Biochemist: What are we starting from?
The target, a CoA pyrophosphatase from Fusobacterium: MQIQHVLHAGKYKCAAVMICLYEEEGEQYIVLEKRANGIRQGGEISLPGGKRDLRDVDFKMTAIRETSEELGISKEKIEYIGYAGTLVGIFDLLLDVHLCKLTIEKREELRYNKEEVEYLIFLPLSYLETTEPVREIAELKNIPKFDVRAYGLPSRYWDTWPYYERNLYFYFYEGEVIWGITAEILLAWILGKRKGKR
The binder, a nanobody: QVQLVESGGGSVQPGGSLRLSCVVSGYISSVYEVGWFRQVPGKGLEWVSGIKLDTGKTYYADSVKGRFTISQDNAKNTVYLQMNSLKPEDTAMYYCAAAGNTSGPGVYEVYWGKGTQVTVSS

Co-folded model of the target and the binder:
């Protein structure tokens, strides 16, 4: 899929993430990371992923490479399934989402990078299939940093500007809070999976 | 606006050393990696090495590990490639590249230098 008609798309798209499926004893899991303290967004729960390196020929390679590096497994153990989509987020974010299957036999084969990952979370796919996330609402407001009246705008903009409501989604699993971009991706993916039986 | 100028290429005998420089001008906070590629005429581009500007972490192609060292001097906005134990197969045009999410059209933005020739022969 190409995002050829999205204005400013190239300015914001520099990263990819991977939904990693892992099967153990007949159950399917999505592998998530608790980010290490002291790095960007430390303590948050995320999918494996990161910014595209010069050596990555495309964002698929970014997703595969980051998964291999962060989970500490060889690329041979990463069976690429496909492109899941591009997240069009607020805050000027376009994020490639890819899907893979980890062909490991046990969790201990994941020798994750402790400098970046505190621990892994194995989220049952059945949990996502059967759980509605908690939905909350946040407001996004524009606060002008200039003299609005000097520009001749209608008086309705002199004191307040329109606000926008945005849904925030939360999954709670074994004492962990999965929210933000991670929850948004998982929700969008599981809803799409239900419709297409992916 | 990001411009890259390479220098330091030349001819050297096998086993010799060269240091390439890449001066980055128009450097902005959104450029997150600088690295080197090389190209033998009639062949495709080969990634050689990269350095993450915020952490200083370095990466190398297997073909150059242990022989090449990438480094940065932030005060001079310059990235270096120290090439030791050079072999005839290292003969190529070497290009500096910068990756970022700076202004301009496209999905992923890479800026390229003009290249500097490295020739290793007896």
């Amino acid at each position: 899929m190409q995002i050829q008609h999205v204005l400013h798309a190239g300015k914001y798209k520099c990263a990819a993430v991977m939904i990693c499926l892992y099967e153990e004893e007949g159950e399917q899991y999505i592998v998530l990371e608790k980010r290490a303290n002291g790095i960007r967004q430390g303590g948050e729960i995320s999918l494996p992923g990161g910014k595209r390196d010069l050596r990555d020929v495309d964002f698929k390679m970014t997703a595969i490479r980051e998964t291999s590096e962060e989970l500490g497994i060889s690329k041979e153990k990463i069976e690429y399934i496909g492109y899941a989509g591009t997240l069009v987020g607020i805050f000027d974010l376009l994020l490639d989402v890819h899907l893979c299957k980890l062909t490991i036999e046990k969790r201990e084969e994941l020798r994750y990078n402790k400098e970046e990952v505190e621990y892994l979370i194995f989220l049952p796919l059945s949990y996502l299939e059967t759980t509605e996330p908690v939905r909350e609402i946040a407001e996004l407001k524009n606060i002008p940093k200039f003299d609005v009246r000097a520009y001749g705008l209608p008086s309705r903009y002199w004191d307040t500007w329109p606000y926008y409501e945005r849904n925030l989604y939360f999954y709670f699993y074994e004492g962990e809070v999965i929210w933000g971009i991670t929850a948004e991706i998982l929700l969008a993916w599981i809803l799409g999976k239900r419709k297409g039986k992916r | 606006q990001v411009q890259l100028v390479e220098s330091g290429g030349g001819s050297v005998q096998p086993g010799g050393s060269l240091r390439l420089s890449c001066v980055v001008s128009g450097y902005i906070s959104s450029v997150y990696e600088v690295g080197w590629f090389r190209q033998v005429p009639g062949k495709g581009l080969e990634w050689v090495s990269g350095i993450k500007l915020d952490t200083g972490k370095t990466y190398y192609a297997d073909s150059v590990k242990g022989r090449f060292t990438i480094s940065q001097d932030n005060a001079k906005n310059t990235v270096y490639l120290q090439m030791n134990s050079l072999k005839p197969e290292d003969t190529a045009m070497y290009y500096c590249a910068a990756a970022g999410n700076t202004s301009g059209p496209g999905v992923y933005e890479v800026y390229w230098g003009k290249g500097t020739q490295v020739t290793v022969s007896s």

Structural biologist: Every structure and binding outcome here is computed, not measured. Numbering is sequential along each chain. The nanobody sits over the target's K51–R55 loop, with F37, W47, A97, A99 and V110 around target L54. Binder Y32, E33 and Y108 hydrogen-bond to the loop's backbone, K52 forms a salt bridge with target D53, and CDR3 reaches target K13 and C14.

Biochemist: Is T102→G/G106→F expected to increase affinity?

Structural biologist: Yes, an increase is expected. Both CDR3 positions previously only grazed the target. The binder shifts, G102 makes a backbone hydrogen bond with target Y12, and the backbones of F106 and G104 bond to target H8. Glycine's flexibility may help the loop settle, though neither edit can be credited alone. This candidate becomes the current lead.

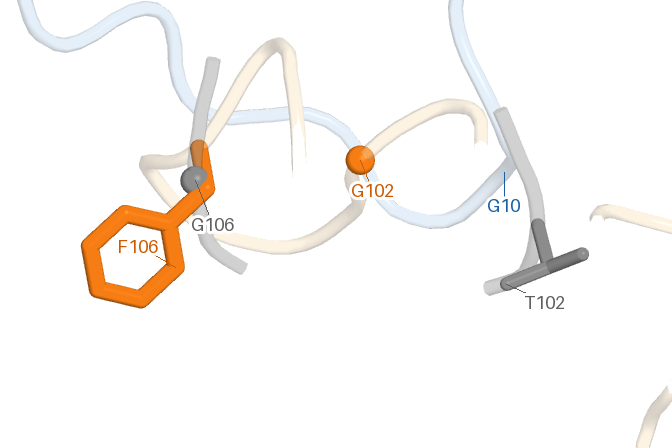
G106→F/T102→G near target G10, with old side chains gray, new ones orange and target residues blue. Each close-up shows one of several predicted models, with close polar atoms joined by dashes; the text goes by what most predictions agree on, which may be fewer bonds.

Biochemist: Does N101→D/S103→N improve binding, or is it a liability?

Structural biologist: Neither; it's predicted to be neutral. D101 gains a salt bridge with target K51, but position 103 loses its hydrogen bond to target K11, and G104 its bond to target H8. These plausibly cancel, and the lead stays.

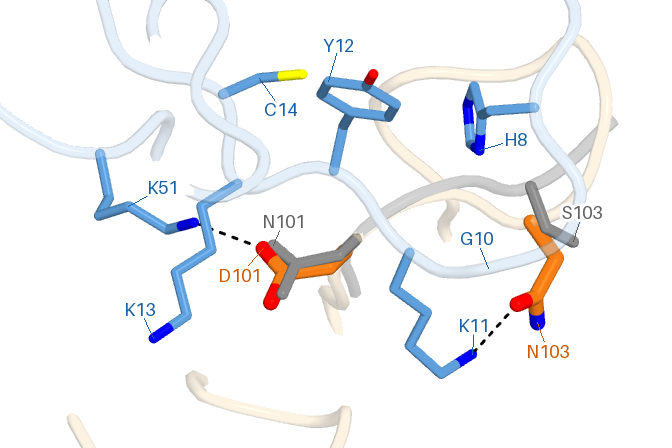
N101→D/S103→N with target H8, G10–C14 and K51.

Biochemist: Is binding worse or better with P105→V/V107→D?

Structural biologist: Worse, by prediction. V107 lay against target V6, C14, F59 and L94. In a shifted pose, D107 pairs with target K51 instead, and CDR3 gains backbone bonds, while Y32 loses its bond to target R52. The new polar contacts apparently don't repay leaving that hydrophobic patch.

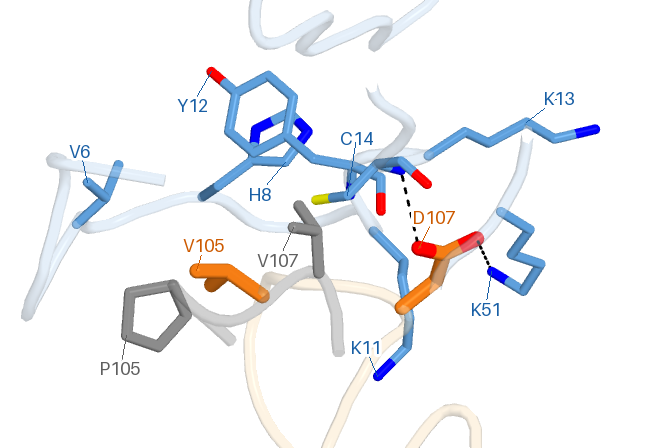
V107→D/P105→V near target V6, H8 and K51, with the old binder laid onto the new pose.

Biochemist: In your opinion, does K57→P/Y59→F push affinity up or down?

Structural biologist: Neither direction, the predictions suggest. Proline gives up K57's salt bridge with target E116, while phenylalanine rests on target R55 as tyrosine did. The bridge seems dispensable, but the lead is unchanged.

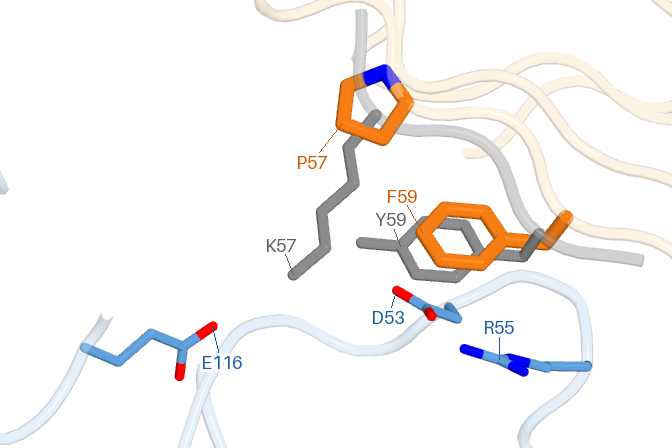
Y59→F/K57→P with target D53, R55 and E116.

Biochemist: Does A97→E/A99→V bring stronger binding than the current lead's?

Structural biologist: No, predicted binding weakens sharply, and no reliable pose emerges. Both alanines touched target L54. Extra bulk and a charge may be hard to accommodate beside that leucine.

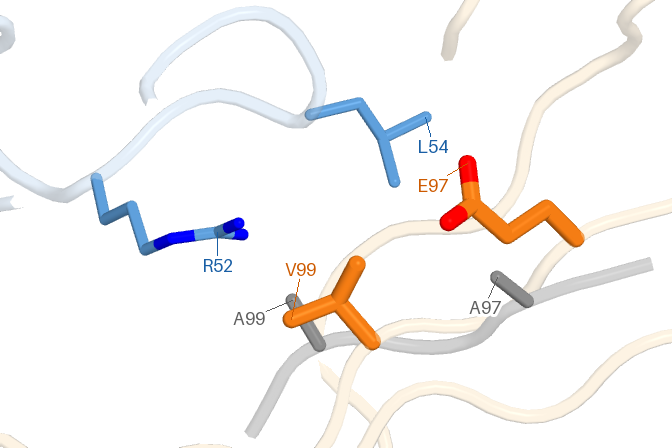
A97→E/A99→V with target R52 and L54.

Biochemist: Should we expect E33→T/K52→Y to raise affinity?

Structural biologist: Yes, a rise is expected. E33 placed a negative charge beside target D53, and threonine touches that aspartate without repulsion. Y52 replaces the lysine's salt bridge with a hydrogen bond and close packing. Binder Y59 and Y108 also close around D53, and Y59 bonds to the backbone of target L54, as E33 used to. Neutral polar partners seem to suit this aspartate, and both edits enter the current lead.

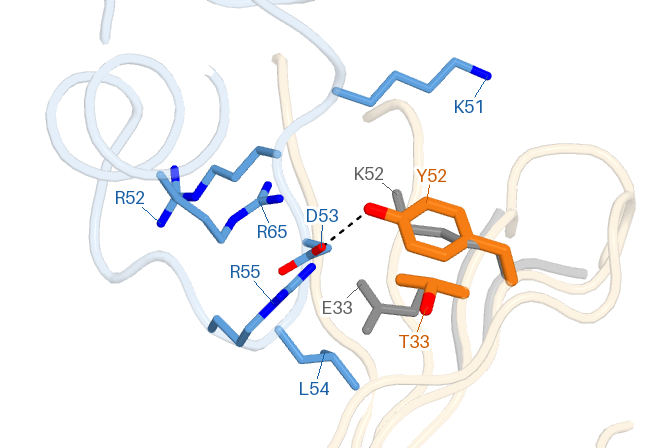
E33→T/K52→Y with target K51–R55 and R65.

Biochemist: Is G102→R/S103→R an improvement or a liability?

Structural biologist: A large predicted liability. In this lead both positions only skim the target around G10 and K11, and the arginines find no firm partner. Binder W47 loses target L54, and Y108 its packing against target D53. Added positive charge near K11 may be unwelcome.

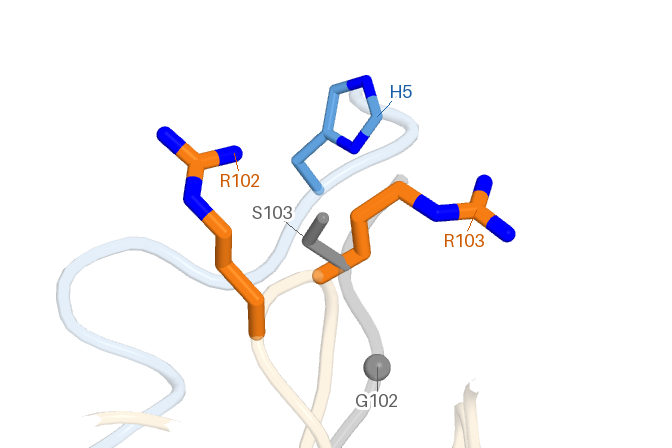
S103→R/G102→R near target H5, with the old binder laid onto the new pose.

Biochemist: Does binding come out worse or better with Y32→E/A97→I?

Structural biologist: Much worse in the prediction, with no dependable pose. Y32 leaned on target K51 and bonded to the backbone of target R52. Glutamate might complement those charges but lacks the ring, and isoleucine may crowd target L54. Either could be responsible.

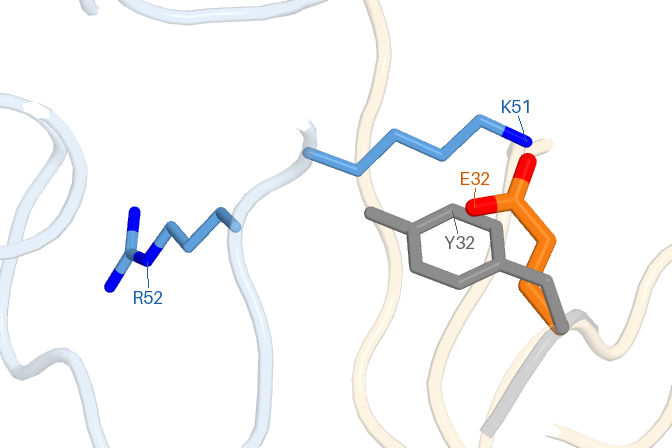
Y32→E with target K51 and R52, the variant laid onto the earlier design's pose.

Biochemist: Would you say Y32→F/G104→A moves affinity up or down?

Structural biologist: Far down, as modelled. Without the hydroxyl, F32 scarcely reaches target R52, and A104 remains as peripheral as the glycine was. The pose moves, and Y52 loses its bond to target D53. The hydroxyl may matter, although alanine could also restrict CDR3.

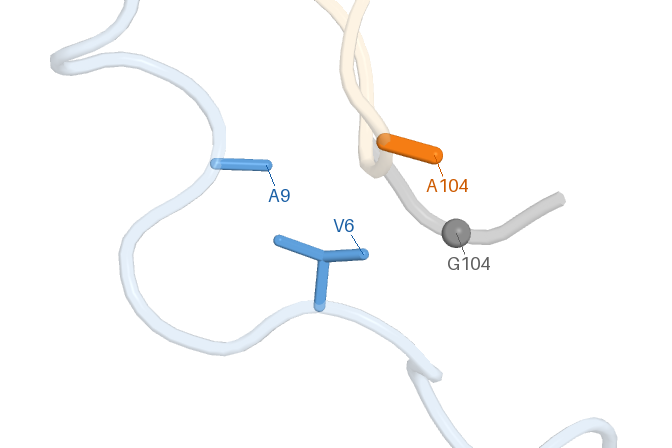
G104→A near target V6 and A9, with the old binder laid onto the new pose.

Biochemist: Does Y52→L/S103→Y bind more strongly than the current lead?

Structural biologist: No, computed binding weakens. Y103 gains contact with target G10 and K11, but leucine cannot hydrogen-bond to target D53 and loses steady contact altogether. Binder T33 and Y59 leave D53 too, suggesting that Y52 organizes this cluster.

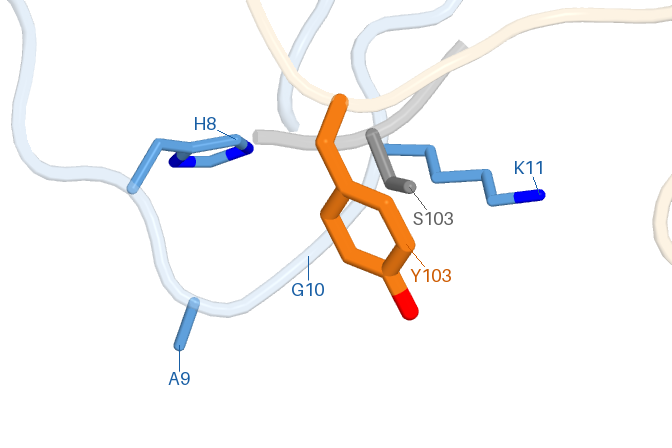
S103→Y with target H8–K11.

Biochemist: Is an affinity increase expected from Y32→S/G104→F?

Structural biologist: No; a large decrease is expected. F104 reaches target H5, but serine is probably too short to replace Y32 against target K51 and R52. The binder shifts, and Y108 loses its bond to the backbone of target D53.

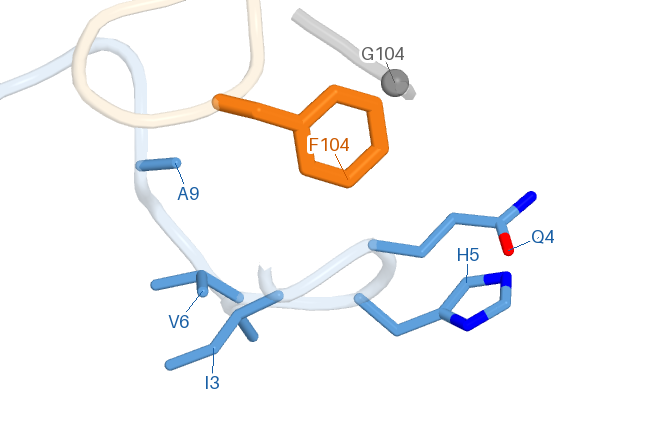
G104→F near target I3–V6 and A9, with the old binder laid onto the new pose.

Biochemist: Does Y59→W/P105→R help binding, or hurt it?

Structural biologist: It's predicted to hurt badly. R105 keeps the proline's contact with target H5 and adds a backbone bond to target V6. W59 still meets target R55, but loses the tyrosine's contact with D53 and bond to L54, which plausibly outweighs that gain.

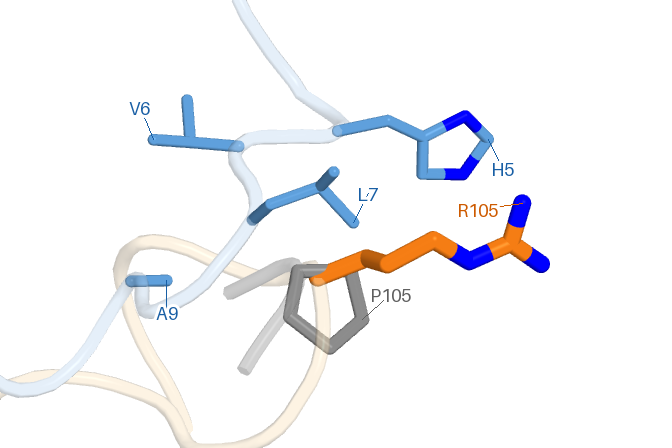
P105→R with target H5, V6, L7 and A9.

Biochemist: Is binding worse or better with V34→I/V107→F?

Structural biologist: Neither; it's predicted to be about unchanged. Position 34 stays marginal to target L54. F107 covers target V6, C14 and F59, as valine did, and adds L94. The patch seems to accept a larger hydrophobic group without rewarding it, so the lead stands.

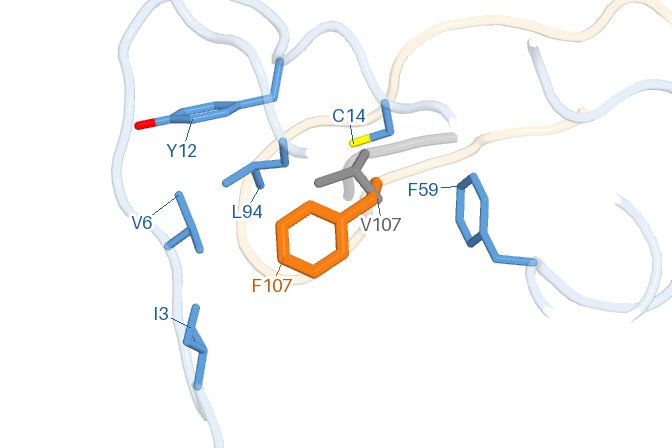
V107→F with target I3, V6, Y12, C14, F59 and L94.

Biochemist: Which way do you think G35→R/Y59→I pushes affinity?

Structural biologist: Steeply down in the prediction, leaving no credible pose. Arginine introduces bulk and charge where glycine lay near target L54, and isoleucine cannot reproduce Y59's side-chain hydrogen bonding. Both are plausible causes.

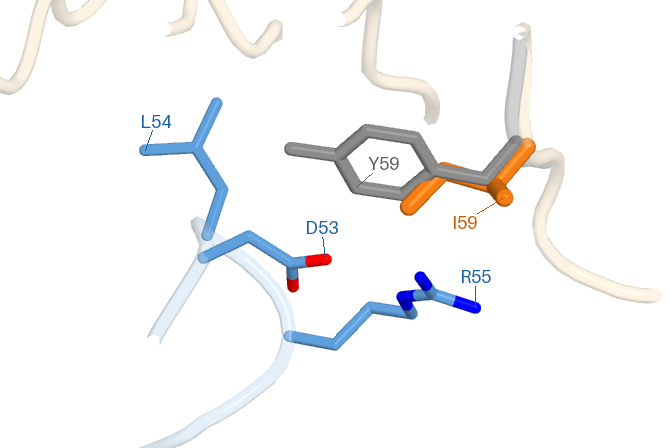
Y59→I with target D53, L54 and R55, the variant laid onto the earlier design's pose.

Biochemist: Does Y108→H/V110→L give stronger binding than the current lead's?

Structural biologist: No, modelled binding is much weaker, and the placement is uncertain. Y108 spanned target R52, D53 and F59 and bonded to the D53 backbone, whereas V110 only brushed target L54. The smaller histidine is my suspect, but it isn't tested alone.

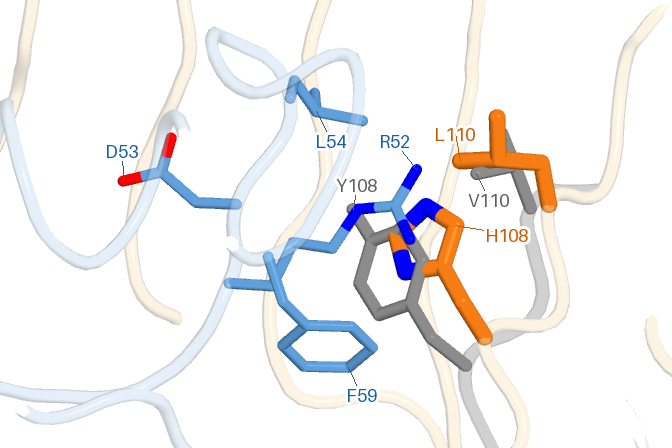
Y108→H/V110→L with target R52–L54 and F59, the variant laid onto the earlier design's pose.

Biochemist: Is Y32→W/Y59→F expected to increase affinity?

Structural biologist: No; a large drop is expected. W32 keeps a bond to the target R52 backbone but moves from K51 toward C14 and F59 as the pose shifts. At binder position 59, phenylalanine hardly touches target R55, and T33 and Y52 lose their hold on target D53. Y59→F was tolerated earlier, but that was before the tyrosine bonded to target L54, so an edit's cost may depend on its neighbors.

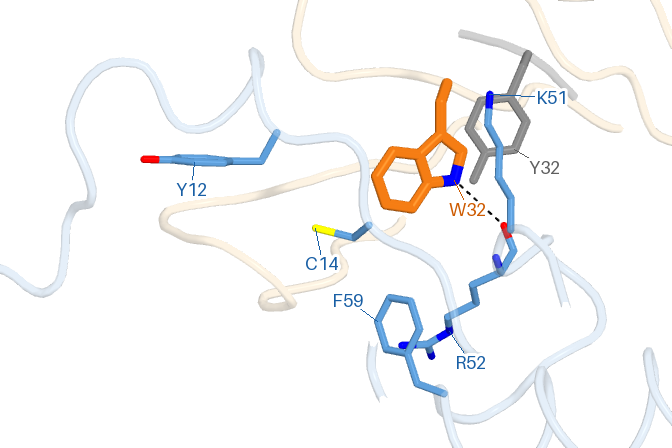
Y32→W with target Y12, C14, K51, R52 and F59.

Biochemist: Which design comes out best overall?

Structural biologist: The one carrying E33→T/K52→Y/T102→G/G106→F. Its predicted binding is far better than the starting design's, with moderate confidence in the interface.
Its sequence: QVQLVESGGGSVQPGGSLRLSCVVSGYISSVYTVGWFRQVPGKGLEWVSGIYLDTGKTYYADSVKGRFTISQDNAKNTVYLQMNSLKPEDTAMYYCAAAGNGSGPFVYEVYWGKGTQVTVSS

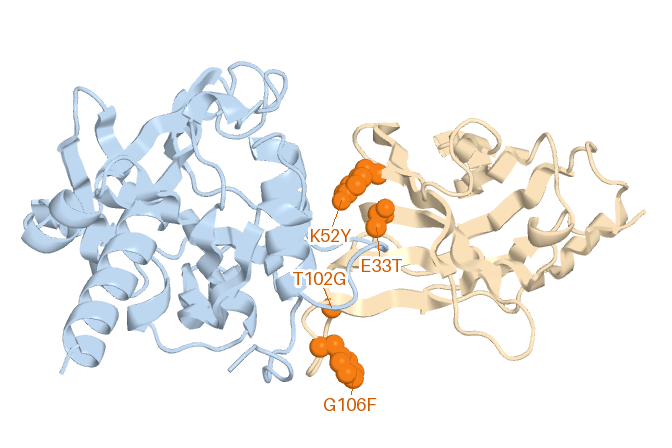
The final complex, target pale blue and binder pale orange, with side chains that differ from the start as orange spheres.

Biochemist: What does this target want from a binder?

Structural biologist: The predictions favor tyrosines at binder positions 32, 52, 59 and 108, which can both pack and hydrogen-bond along the target's K51–R55 loop. They favor a small neutral residue at 33 beside target D53, aromatic F37 and W47 against target L54, and a hydrophobic residue at 107 for the patch around target V6, C14 and F59. Glycine at 102 with phenylalanine at 106 also suits CDR3.

Since edits came in pairs, individual roles are inferred. Still, the predictions argue against bulk or charge at 35, 97 and 99, arginines at 102 and 103, and trading hydrophobic packing or those tyrosines for new contacts at the edge.